The target was Colicin D from Enterobacterales, or possibly one domain of it: MSQKLLTFARSFINGEISAEDFADPYQMLWKTEGENGDSLKDNDQDSEKCSTIFCLADQFNPDNDREKDEFDADELKARVRAVLDNE

The starting binder was a nanobody (VHH), numbered sequentially along its chain: EVQLVESGGGLVQPGGSLRLSCAASGFKSFKRRMSWVRQAPGKGLEWVADILRNGTYKYYVDSVKGRFTISRDNAKKSLYLQMNSLRAEDTAVYYCARIRPLSGGSFEILHRGQGTLVTVSS

In silico complex, binder last:
């Protein structure tokens, strides 16, 4: 269900968990929710937000060897916040 | 500049095993989710497996669960697919890939190699 994913993403942008503790577990949860069919019960906007955040989490790299299209923790947070605040 | 090169395909009997390899180059970090996708003769692309950047989380399409194992070696910038208990329906060109999931269950190929052919036949 997209609400679990959105709540988890809010805990990250609110500073309750670090980017390192968010990025991979978010991707895991997204895959699990998709396999259970729970995403079929959500509206399209929430589902698209969750998919967008999945792609952002995949681009997270905390280390100095980031590619041009990868994000450190601050950039990841800013982009996830932008998705969540875009009602 | 980004290159993915698959190897290890071949002809194998049903019930047999193969191990596919993928060598990546042109990546600075190799710290992204990686995928195997396949294309059976005359069919579209099918997602087979994902592995997250540190190798801990692995996901498979239902038809291969329990038979295939995805793995990676980030130091060697390599991705692997161990395929056991092969069946005729596993016959396909297998691609090492980076993909972006899209709405509706489809995906976009961001990078892939030329593929390696796996044929499972008596």
């Amino acid at each position: 269900m997209s609400q679990k994913l959105l709540t988890f993403a809010r805990s990250f942008i609110n500073g309750e968990i670090s980017a390192e503790d968010f990025a991979d577990p978010y991707q895991m949860l997204w895959k699990t929710e998709g396999e259970n069919g729970d995403s079929l019960k959500d509206n399209d906007q929430d589902s698209e937000k969750c998919s967008t955040i999945f792609c952002l989490a995949d681009q997270f790299n905390p280390d100095n060897d980031r590619e041009k299209d990868e994000f450190d923790a601050d950039e990841l947070k800013a982009r996830v916040r932008a998705v969540l605040d875009n009602e | 500049e980004v290159q993915l090169v698959e190897s290890g395909g071949g002809l194998v009997q049903p019930g047999g095993s193969l191990r596919l390899s993928c060598a990546a180059s042109g990546f600075k970090s190799f710290k992204r989710r990686m995928s195997w996708v396949r294309q059976a003769p005359g069919k579209g692309l099918e997602w087979v497996a994902d592995i997250l950047r540190n190798g801990t989380y692995k996901y498979y399409v239902d038809s291969v669960k329990g038979r295939f194992t995805i793995s990676r070696d980030n130091a060697k910038k390599s991705l692997y697919l161990q395929m056991n208990s092969l069946r005729a329906e596993d016959t396909a060109v297998y691609y090492c890939a980076r993909i972006r999931p899209l709405s509706g269950g489809s995906f976009e190929i961001l990078h892939r190699g030329q593929g390696t052919l796996v044929t499972v036949s008596s």

Every structure and binding effect described here was computed, not measured.

The first round put glutamine in place of Arg33 and serine in place of Arg53, and in this variant predicted recognition of the target was about the same. In CDR1, Gln33 lost a salt bridge to the target's Asp58 but kept a backbone hydrogen bond to it and still lay against target Phe54. In CDR2, Ser53 gave up a salt bridge to target Asp24. Neither arginine seemed essential. The starting design remained the template, the best design so far and the basis for the next round.

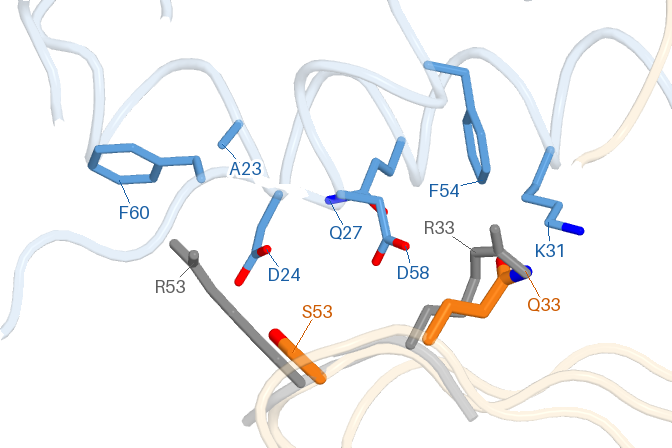
Glutamine in place of Arg33 and serine in place of Arg53, with old side chains gray, new ones orange and target residues, including Asp24, Phe54 and Asp58, blue. Throughout, dashed lines are the polar contacts of just the one model drawn; the description keeps to bonds found in a majority of the models.

Introduced in round 2, proline in place of Arg33, serine in place of Arg53 and arginine in place of Thr56 were a large setback for predicted binding. The complex could not be modelled reliably. Ser53 had already been tolerated and Thr56 had no lasting contact, so suspicion fell on proline, which lacks the backbone NH needed to bond to the target's Asp58.

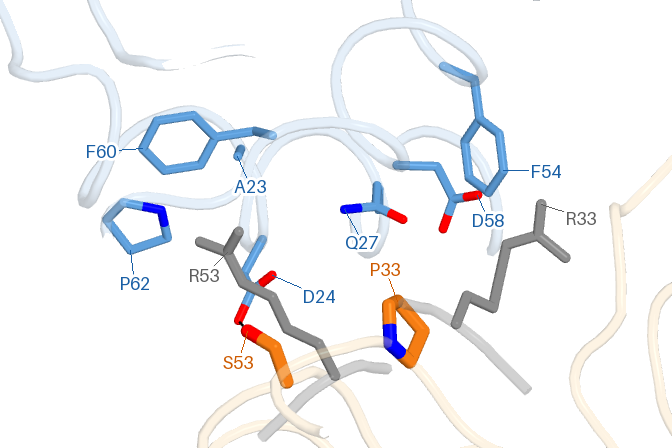
Serine in place of Arg53 and proline in place of Arg33, with target Asp24, Phe54, Asp58 and Phe60.

When round 3 introduced tryptophan in place of Lys28, lysine in place of Tyr59 and tyrosine in place of Arg100, the predicted complex was far weaker. All three CDRs had changed, and no dependable placement emerged. Tyr59 had rested on the target's Met28 and Lys31, so a lysine there may have met charge repulsion.

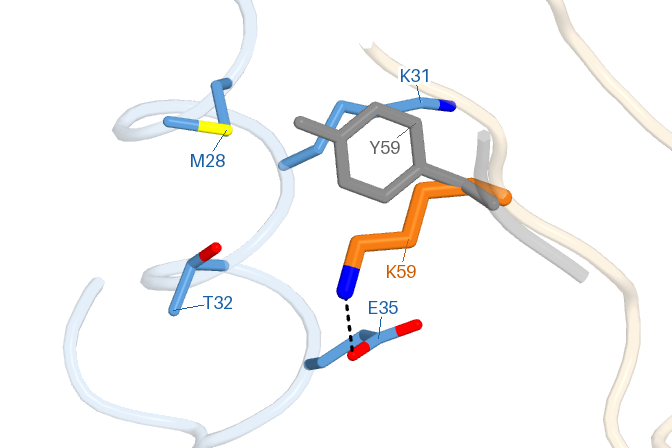
Lysine in place of Tyr59, with target Met28, Lys31, Thr32 and Glu35.

The round 4 binder, with phenylalanine in place of Leu52, serine in place of Arg53 and lysine in place of Arg100, was predicted to underperform the template. Leu52 had touched the target's Gln27, and Arg100 its Cys55. The new arrangement was too uncertain for contacts to explain the decline.

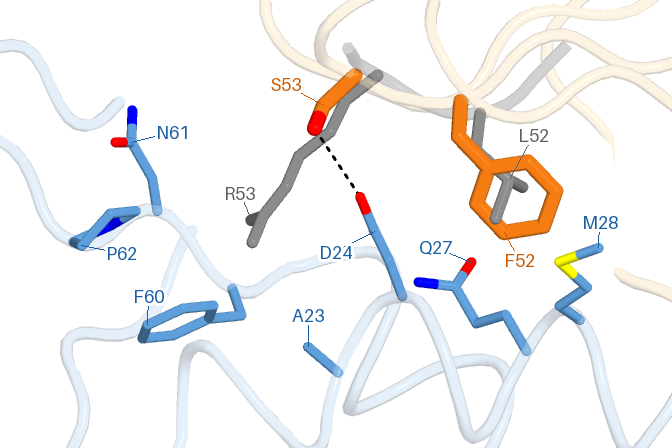
Serine in place of Arg53 and phenylalanine in place of Leu52, with target Asp24, Gln27, Met28 and Phe60.

Round 5 put serine in place of Arg32 and isoleucine in place of Pro101. Seemingly, the variant's computed affinity was lower than the template's. In CDR3, Ile101 met the target's Trp30 and Phe54 as proline had. The likelier cost was in CDR1, where Arg32 had formed salt bridges with target Asp58, Asp69 and Glu70, and the short, neutral serine only grazed the last of these.

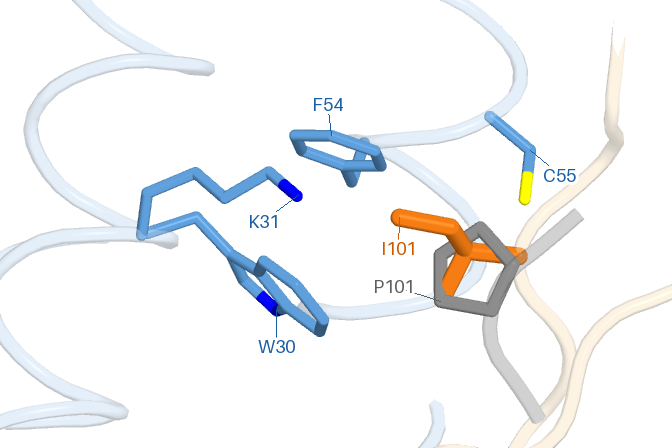
Isoleucine in place of Pro101, with target Trp30, Lys31, Phe54 and Cys55.

In the round 6 variant, with glutamate in place of Pro101 and phenylalanine in place of Gly104, predicted recognition of the target was better. Glu101 kept the packing against the target's Trp30 and Phe54 and added a salt bridge to its Lys31. Where glycine had made no lasting contact, the ring of Phe104 covered target Trp30, Lys31, Gly34 and Glu35. Either CDR3 substitution could have helped, and both were carried into the new template.

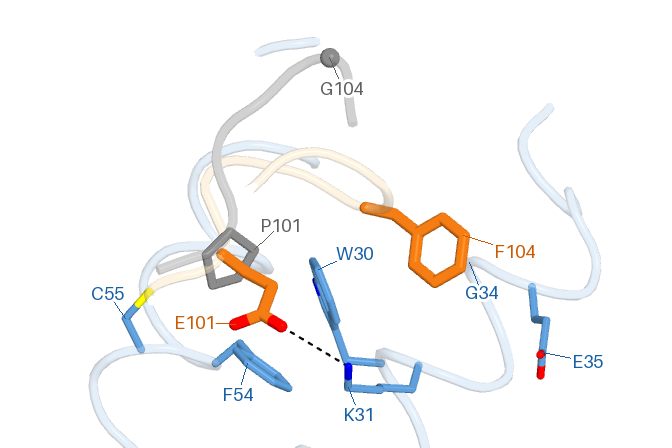
Glutamate in place of Pro101 and phenylalanine in place of Gly104, with target Trp30, Lys31, Glu35 and Phe54.

Introduced into this binder in round 7, serine in place of Thr56, isoleucine in place of Glu101 and glycine in place of Ser103 were a major setback for modelled binding. Ile101 still touched the target's Phe54 but lost its Trp30 and the salt bridge to its Lys31. The other two positions had made little or no contact, which pointed to the missing glutamate, although glycine may also have loosened CDR3.

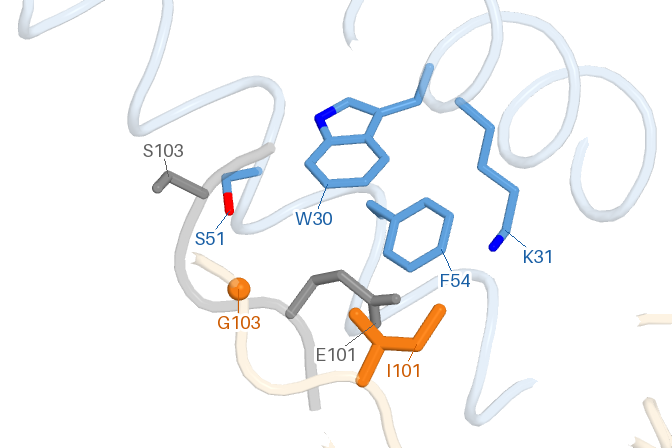
Isoleucine in place of Glu101 and glycine in place of Ser103, with target Trp30, Lys31, Ser51 and Phe54.

When round 8 brought in histidine in place of Arg32, valine in place of Glu101 and asparagine in place of Phe104, the computed complex was much weaker. His32 formed neither of arginine's salt bridges to target Asp69 and Glu70, Val101 could not pair with target Lys31, and Asn104 made no stable contact. Charge pairing and aromatic packing went together, so their shares could not be separated.

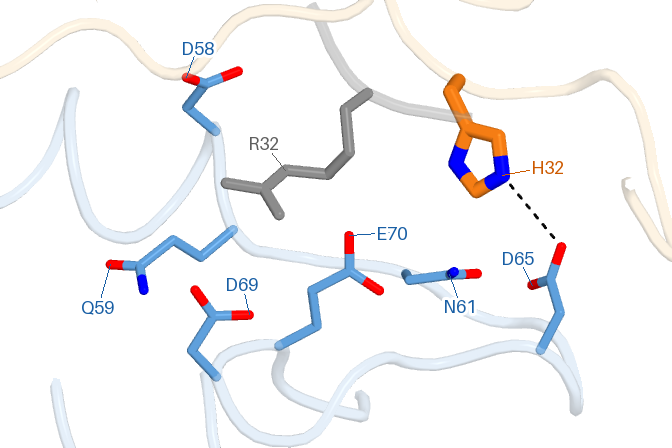
Histidine in place of Arg32, with target Asn61, Asp65, Asp69 and Glu70.

The round 9 binder, with arginine in place of Ser29, tyrosine in place of Arg32 and tyrosine in place of Arg98, fell far short of the template in predicted binding. Tyr32 bonded to the target's Asn61 instead of its Asp69 and Glu70, and Tyr98 lost a CDR3 salt bridge to that same Asp69. Arg29 picked up both acids, suggesting that positive charge supplied from another position was not an adequate replacement.

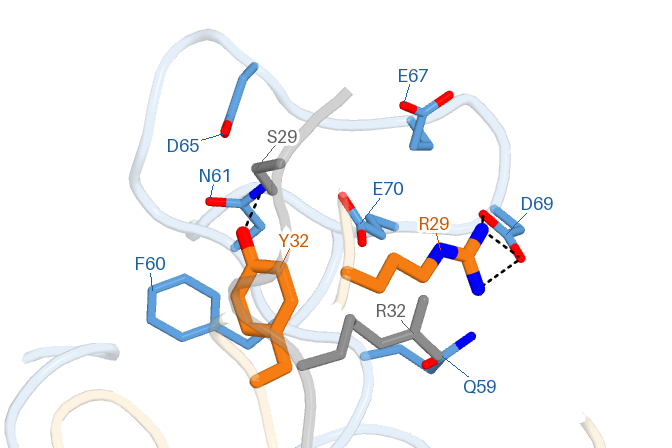
Tyrosine in place of Arg32 and arginine in place of Ser29, with target Asn61, Asp65, Asp69 and Glu70.

Round 10 put glutamine in place of Arg53, leucine in place of Tyr57 and leucine in place of Arg100. The variant's predicted affinity appeared far lower than the template's. Gln53 lost the salt bridge to target Asp24 and hydrogen bonds to the target's backbone, yet serine had been tolerated there. Leu57 kept the tyrosine's partners, target Asp24 and Met28, and Leu100 settled against target Cys55. The contacts did not readily explain so large a drop.

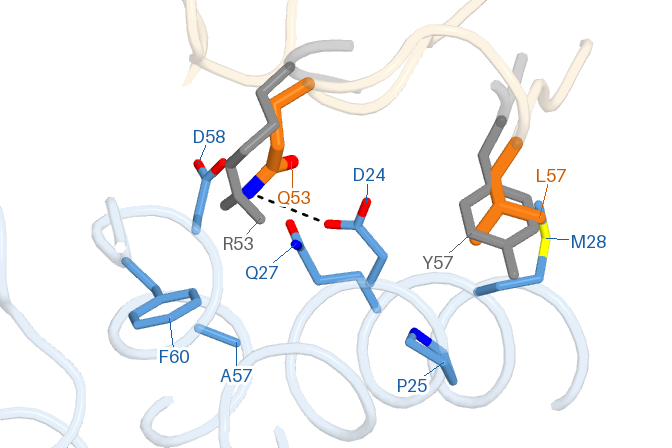
Glutamine in place of Arg53 and leucine in place of Tyr57, with target Asp24, Met28, Ala57 and Phe60.

In the round 11 variant, with threonine in place of Ser29, isoleucine in place of Asp50 and aspartate in place of Glu101, predicted recognition was far poorer. No trustworthy structure resulted. Asp50 in CDR2 and Glu101 in CDR3 had both paired with the target's Lys31, so removing one acid and shortening the other may have left that lysine poorly compensated.

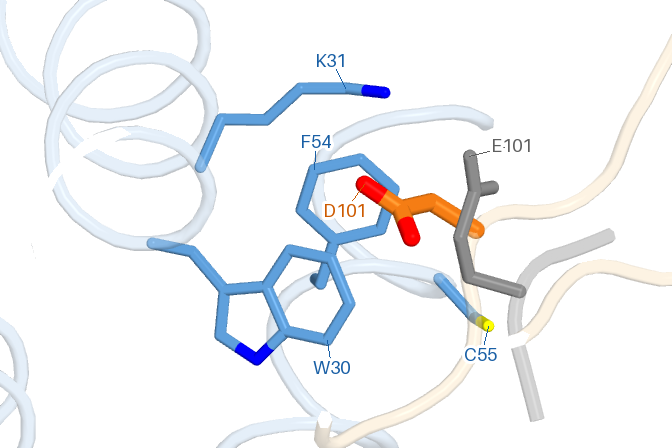
Aspartate in place of Glu101, the variant laid onto the earlier design's pose, with target Trp30, Lys31 and Phe54.

Introduced in round 12, alanine in place of Gly26, asparagine in place of Arg33 and lysine in place of Arg53 were a roughly neutral change for predicted binding. Ala26 had no regular partner, and Asn33 bonded through its backbone to the target's Asp58. Lys53 lost the salt bridge to target Asp24 but, like arginine, donated hydrogen bonds to the target's backbone at Ala57 and Phe60. Position 33 again seemed not to need a charge, and the template stayed as it was.

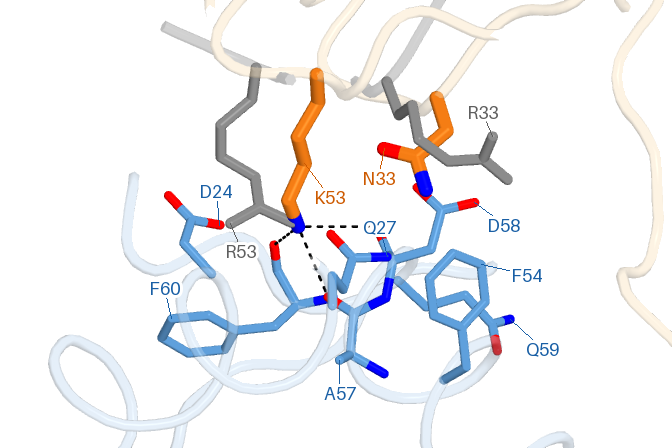
Lysine in place of Arg53 and asparagine in place of Arg33, with target Asp24, Ala57, Asp58 and Phe60.

When round 13 introduced glutamine in place of Arg33, phenylalanine in place of Leu52 and threonine in place of Asn54, the predicted complex was far tighter. Gln33 removed a positive charge from beside the target's Lys31 and bonded through its backbone to target Asp58. In CDR2, the larger Phe52 kept target Asp24 and Gln27 and also reached target Met28 and Phe54, while Thr54 hydrogen-bonded to the Asp24 that asparagine had only brushed. Gln33 and Phe52 had each appeared earlier without a gain, so the benefit may have depended on Thr54 or on context. All three entered the template.

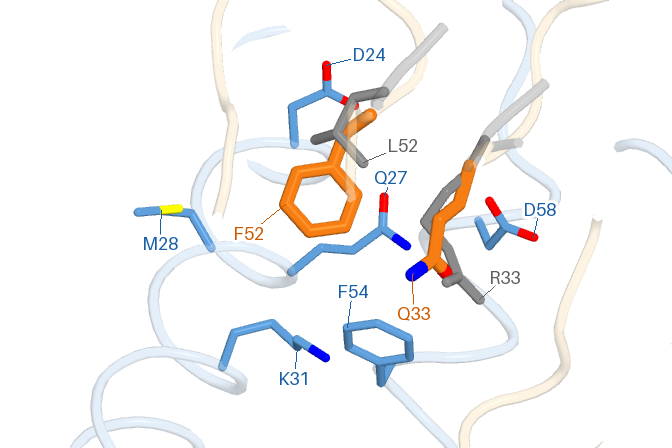
Glutamine in place of Arg33 and phenylalanine in place of Leu52, with target Asp24, Met28, Lys31, Phe54 and Asp58.

The round 14 binder, with glutamate in place of Gln33 and glutamine in place of Tyr59, was predicted to underperform the new template by a wide margin. Glu33 gained a salt bridge to the target's Lys31, and Gln59 bonded to its Lys31 and Glu35 but no longer covered its Met28. The lost ring, or an acid placed near target Asp58, may have outweighed the added polar contacts.

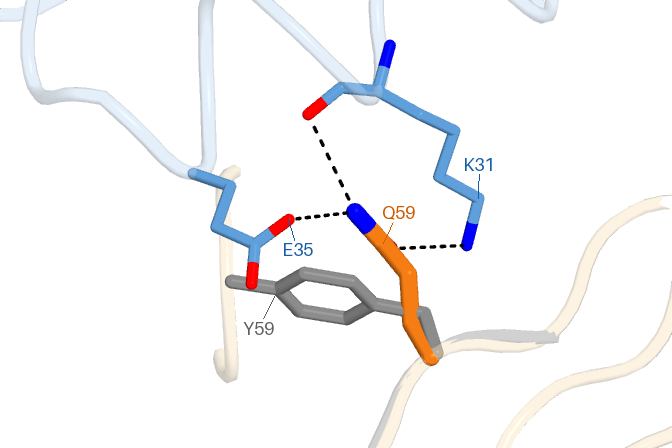
Glutamine in place of Tyr59, the old binder laid onto the new pose, with target Lys31 and Glu35.

Round 15 put threonine in place of Ser29 and phenylalanine in place of Tyr59. Seemingly, this variant's modelled affinity was much lower than the template's. Thr29 lost serine's hydrogen bond to the target's Glu70. Phe59 still lay on target Met28 and Lys31 but had no hydroxyl for target Glu35. Although both substitutions were conservative, each removed a bond to a carboxylate, and either loss could have mattered.

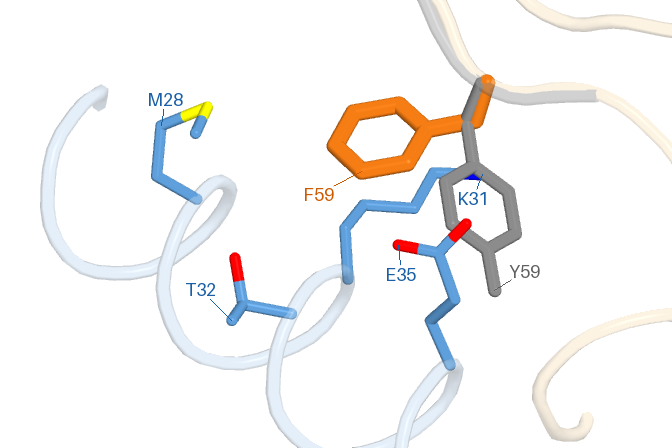
Phenylalanine in place of Tyr59, the old binder laid onto the new pose, with target Met28, Lys31 and Glu35.

In the round 16 variant, with asparagine in place of Phe52, isoleucine in place of Tyr57 and tryptophan in place of Arg100, computed recognition was poorer. Asn52 retained none of the ring's packing, and Ile57 held the target's Met28 but not its Asp24 or Pro25. Trp100 reached target Cys55, which apparently did not make up for the thinner coverage by CDR2.

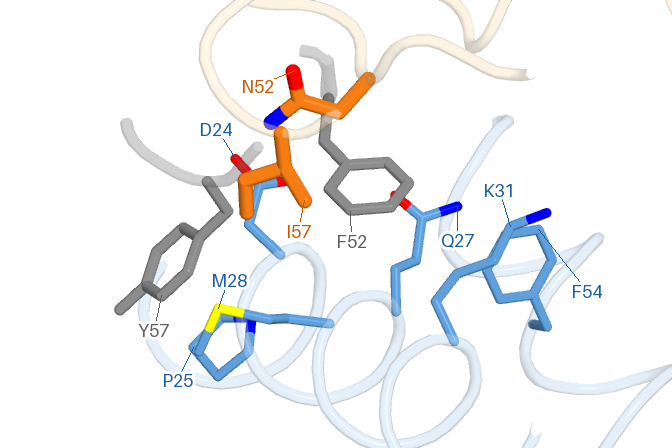
Asparagine in place of Phe52 and isoleucine in place of Tyr57, with target Asp24, Pro25, Met28 and Phe54.

Introduced in round 17, lysine in place of Ser29, methionine in place of Arg53 and leucine in place of Glu101 were a severe setback for predicted binding. The binder could not be placed with confidence. Leucine could not have kept the salt bridge to the target's Lys31, nor methionine the side-chain bond to the backbone of its Phe60, so lost polar pairing was a plausible cause.

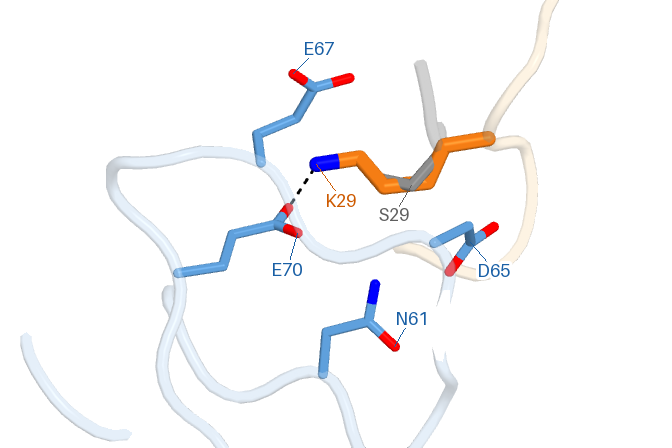
Lysine in place of Ser29, with target Asn61, Asp65, Glu67 and Glu70.

When round 18 brought in arginine in place of Thr54 and phenylalanine in place of Lys58, the modelled complex was far weaker. Arg54 exchanged threonine's backbone and side-chain hydrogen bonds to the target's Asp24 for a salt bridge. The binder's position 58 made little contact before or after. Close hydrogen bonding may have suited that aspartate better than a long, flexible cation did.

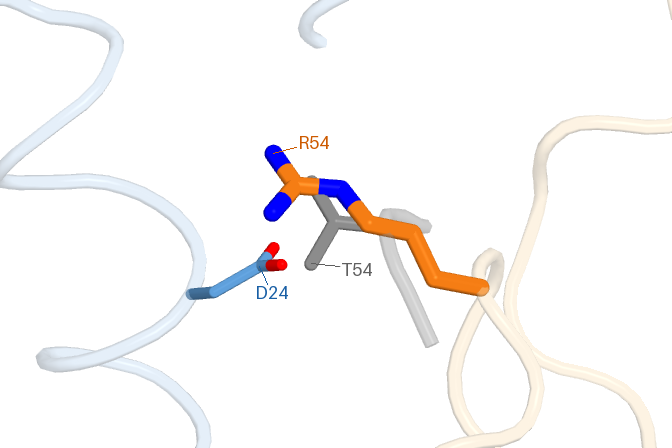
Arginine in place of Thr54, with target Asp24.

The best design overall came from round 13 and was predicted to bind far better than the start, with a confidently modelled interface. It carried Gln33, Phe52, Thr54, Glu101 and Phe104: EVQLVESGGGLVQPGGSLRLSCAASGFKSFKRQMSWVRQAPGKGLEWVADIFRTGTYKYYVDSVKGRFTISRDNAKKSLYLQMNSLRAEDTAVYYCARIRELSFGSFEILHRGQGTLVTVSS

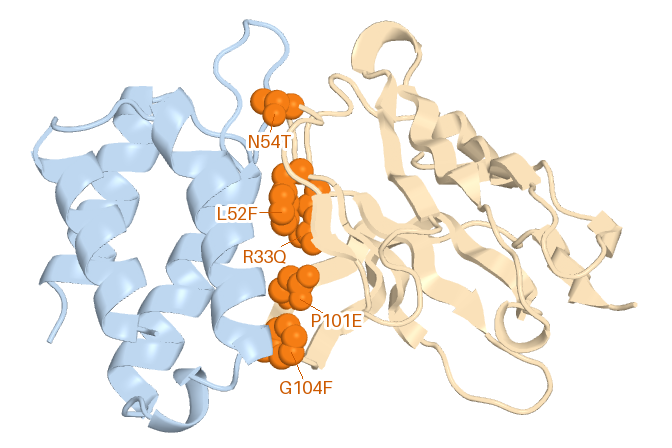
The whole final complex, with the target pale blue, the binder pale orange and side chains that differ from the start as orange spheres.

The predictions favored a binder that met the target's acidic loop with positive charge from CDR1: Lys31 for target Asp63 and Asp65, and Arg32 for target Asp69 and Glu70 along with the nearby helical Asp58. Beside them, the binder's Lys28 and small Ser29 supplied hydrogen bonds. The target's own Lys31 called for acids, provided by the binder's Asp50 and Glu101. Along the target's helical stretch from Asp24 to Glu35, the favored side chains were aromatic at binder positions 52, 57, 59 and 104, with hydroxyls on Tyr59 and Thr54 for the acids at either end. At binder position 33, a neutral amide with a free backbone NH sufficed, while position 53 tolerated serine or lysine.

The predictions disfavored variants that replaced the binder's Ser29, Arg32 or Tyr59, shortened or neutralized Glu101, stripped rings from CDR2, or put proline or glutamate at 33 or arginine at 54. Every variant that replaced Arg100 also fared worse, though its sparse contacts did not show why. Since each round combined substitutions, these preferences for single positions remained inferences.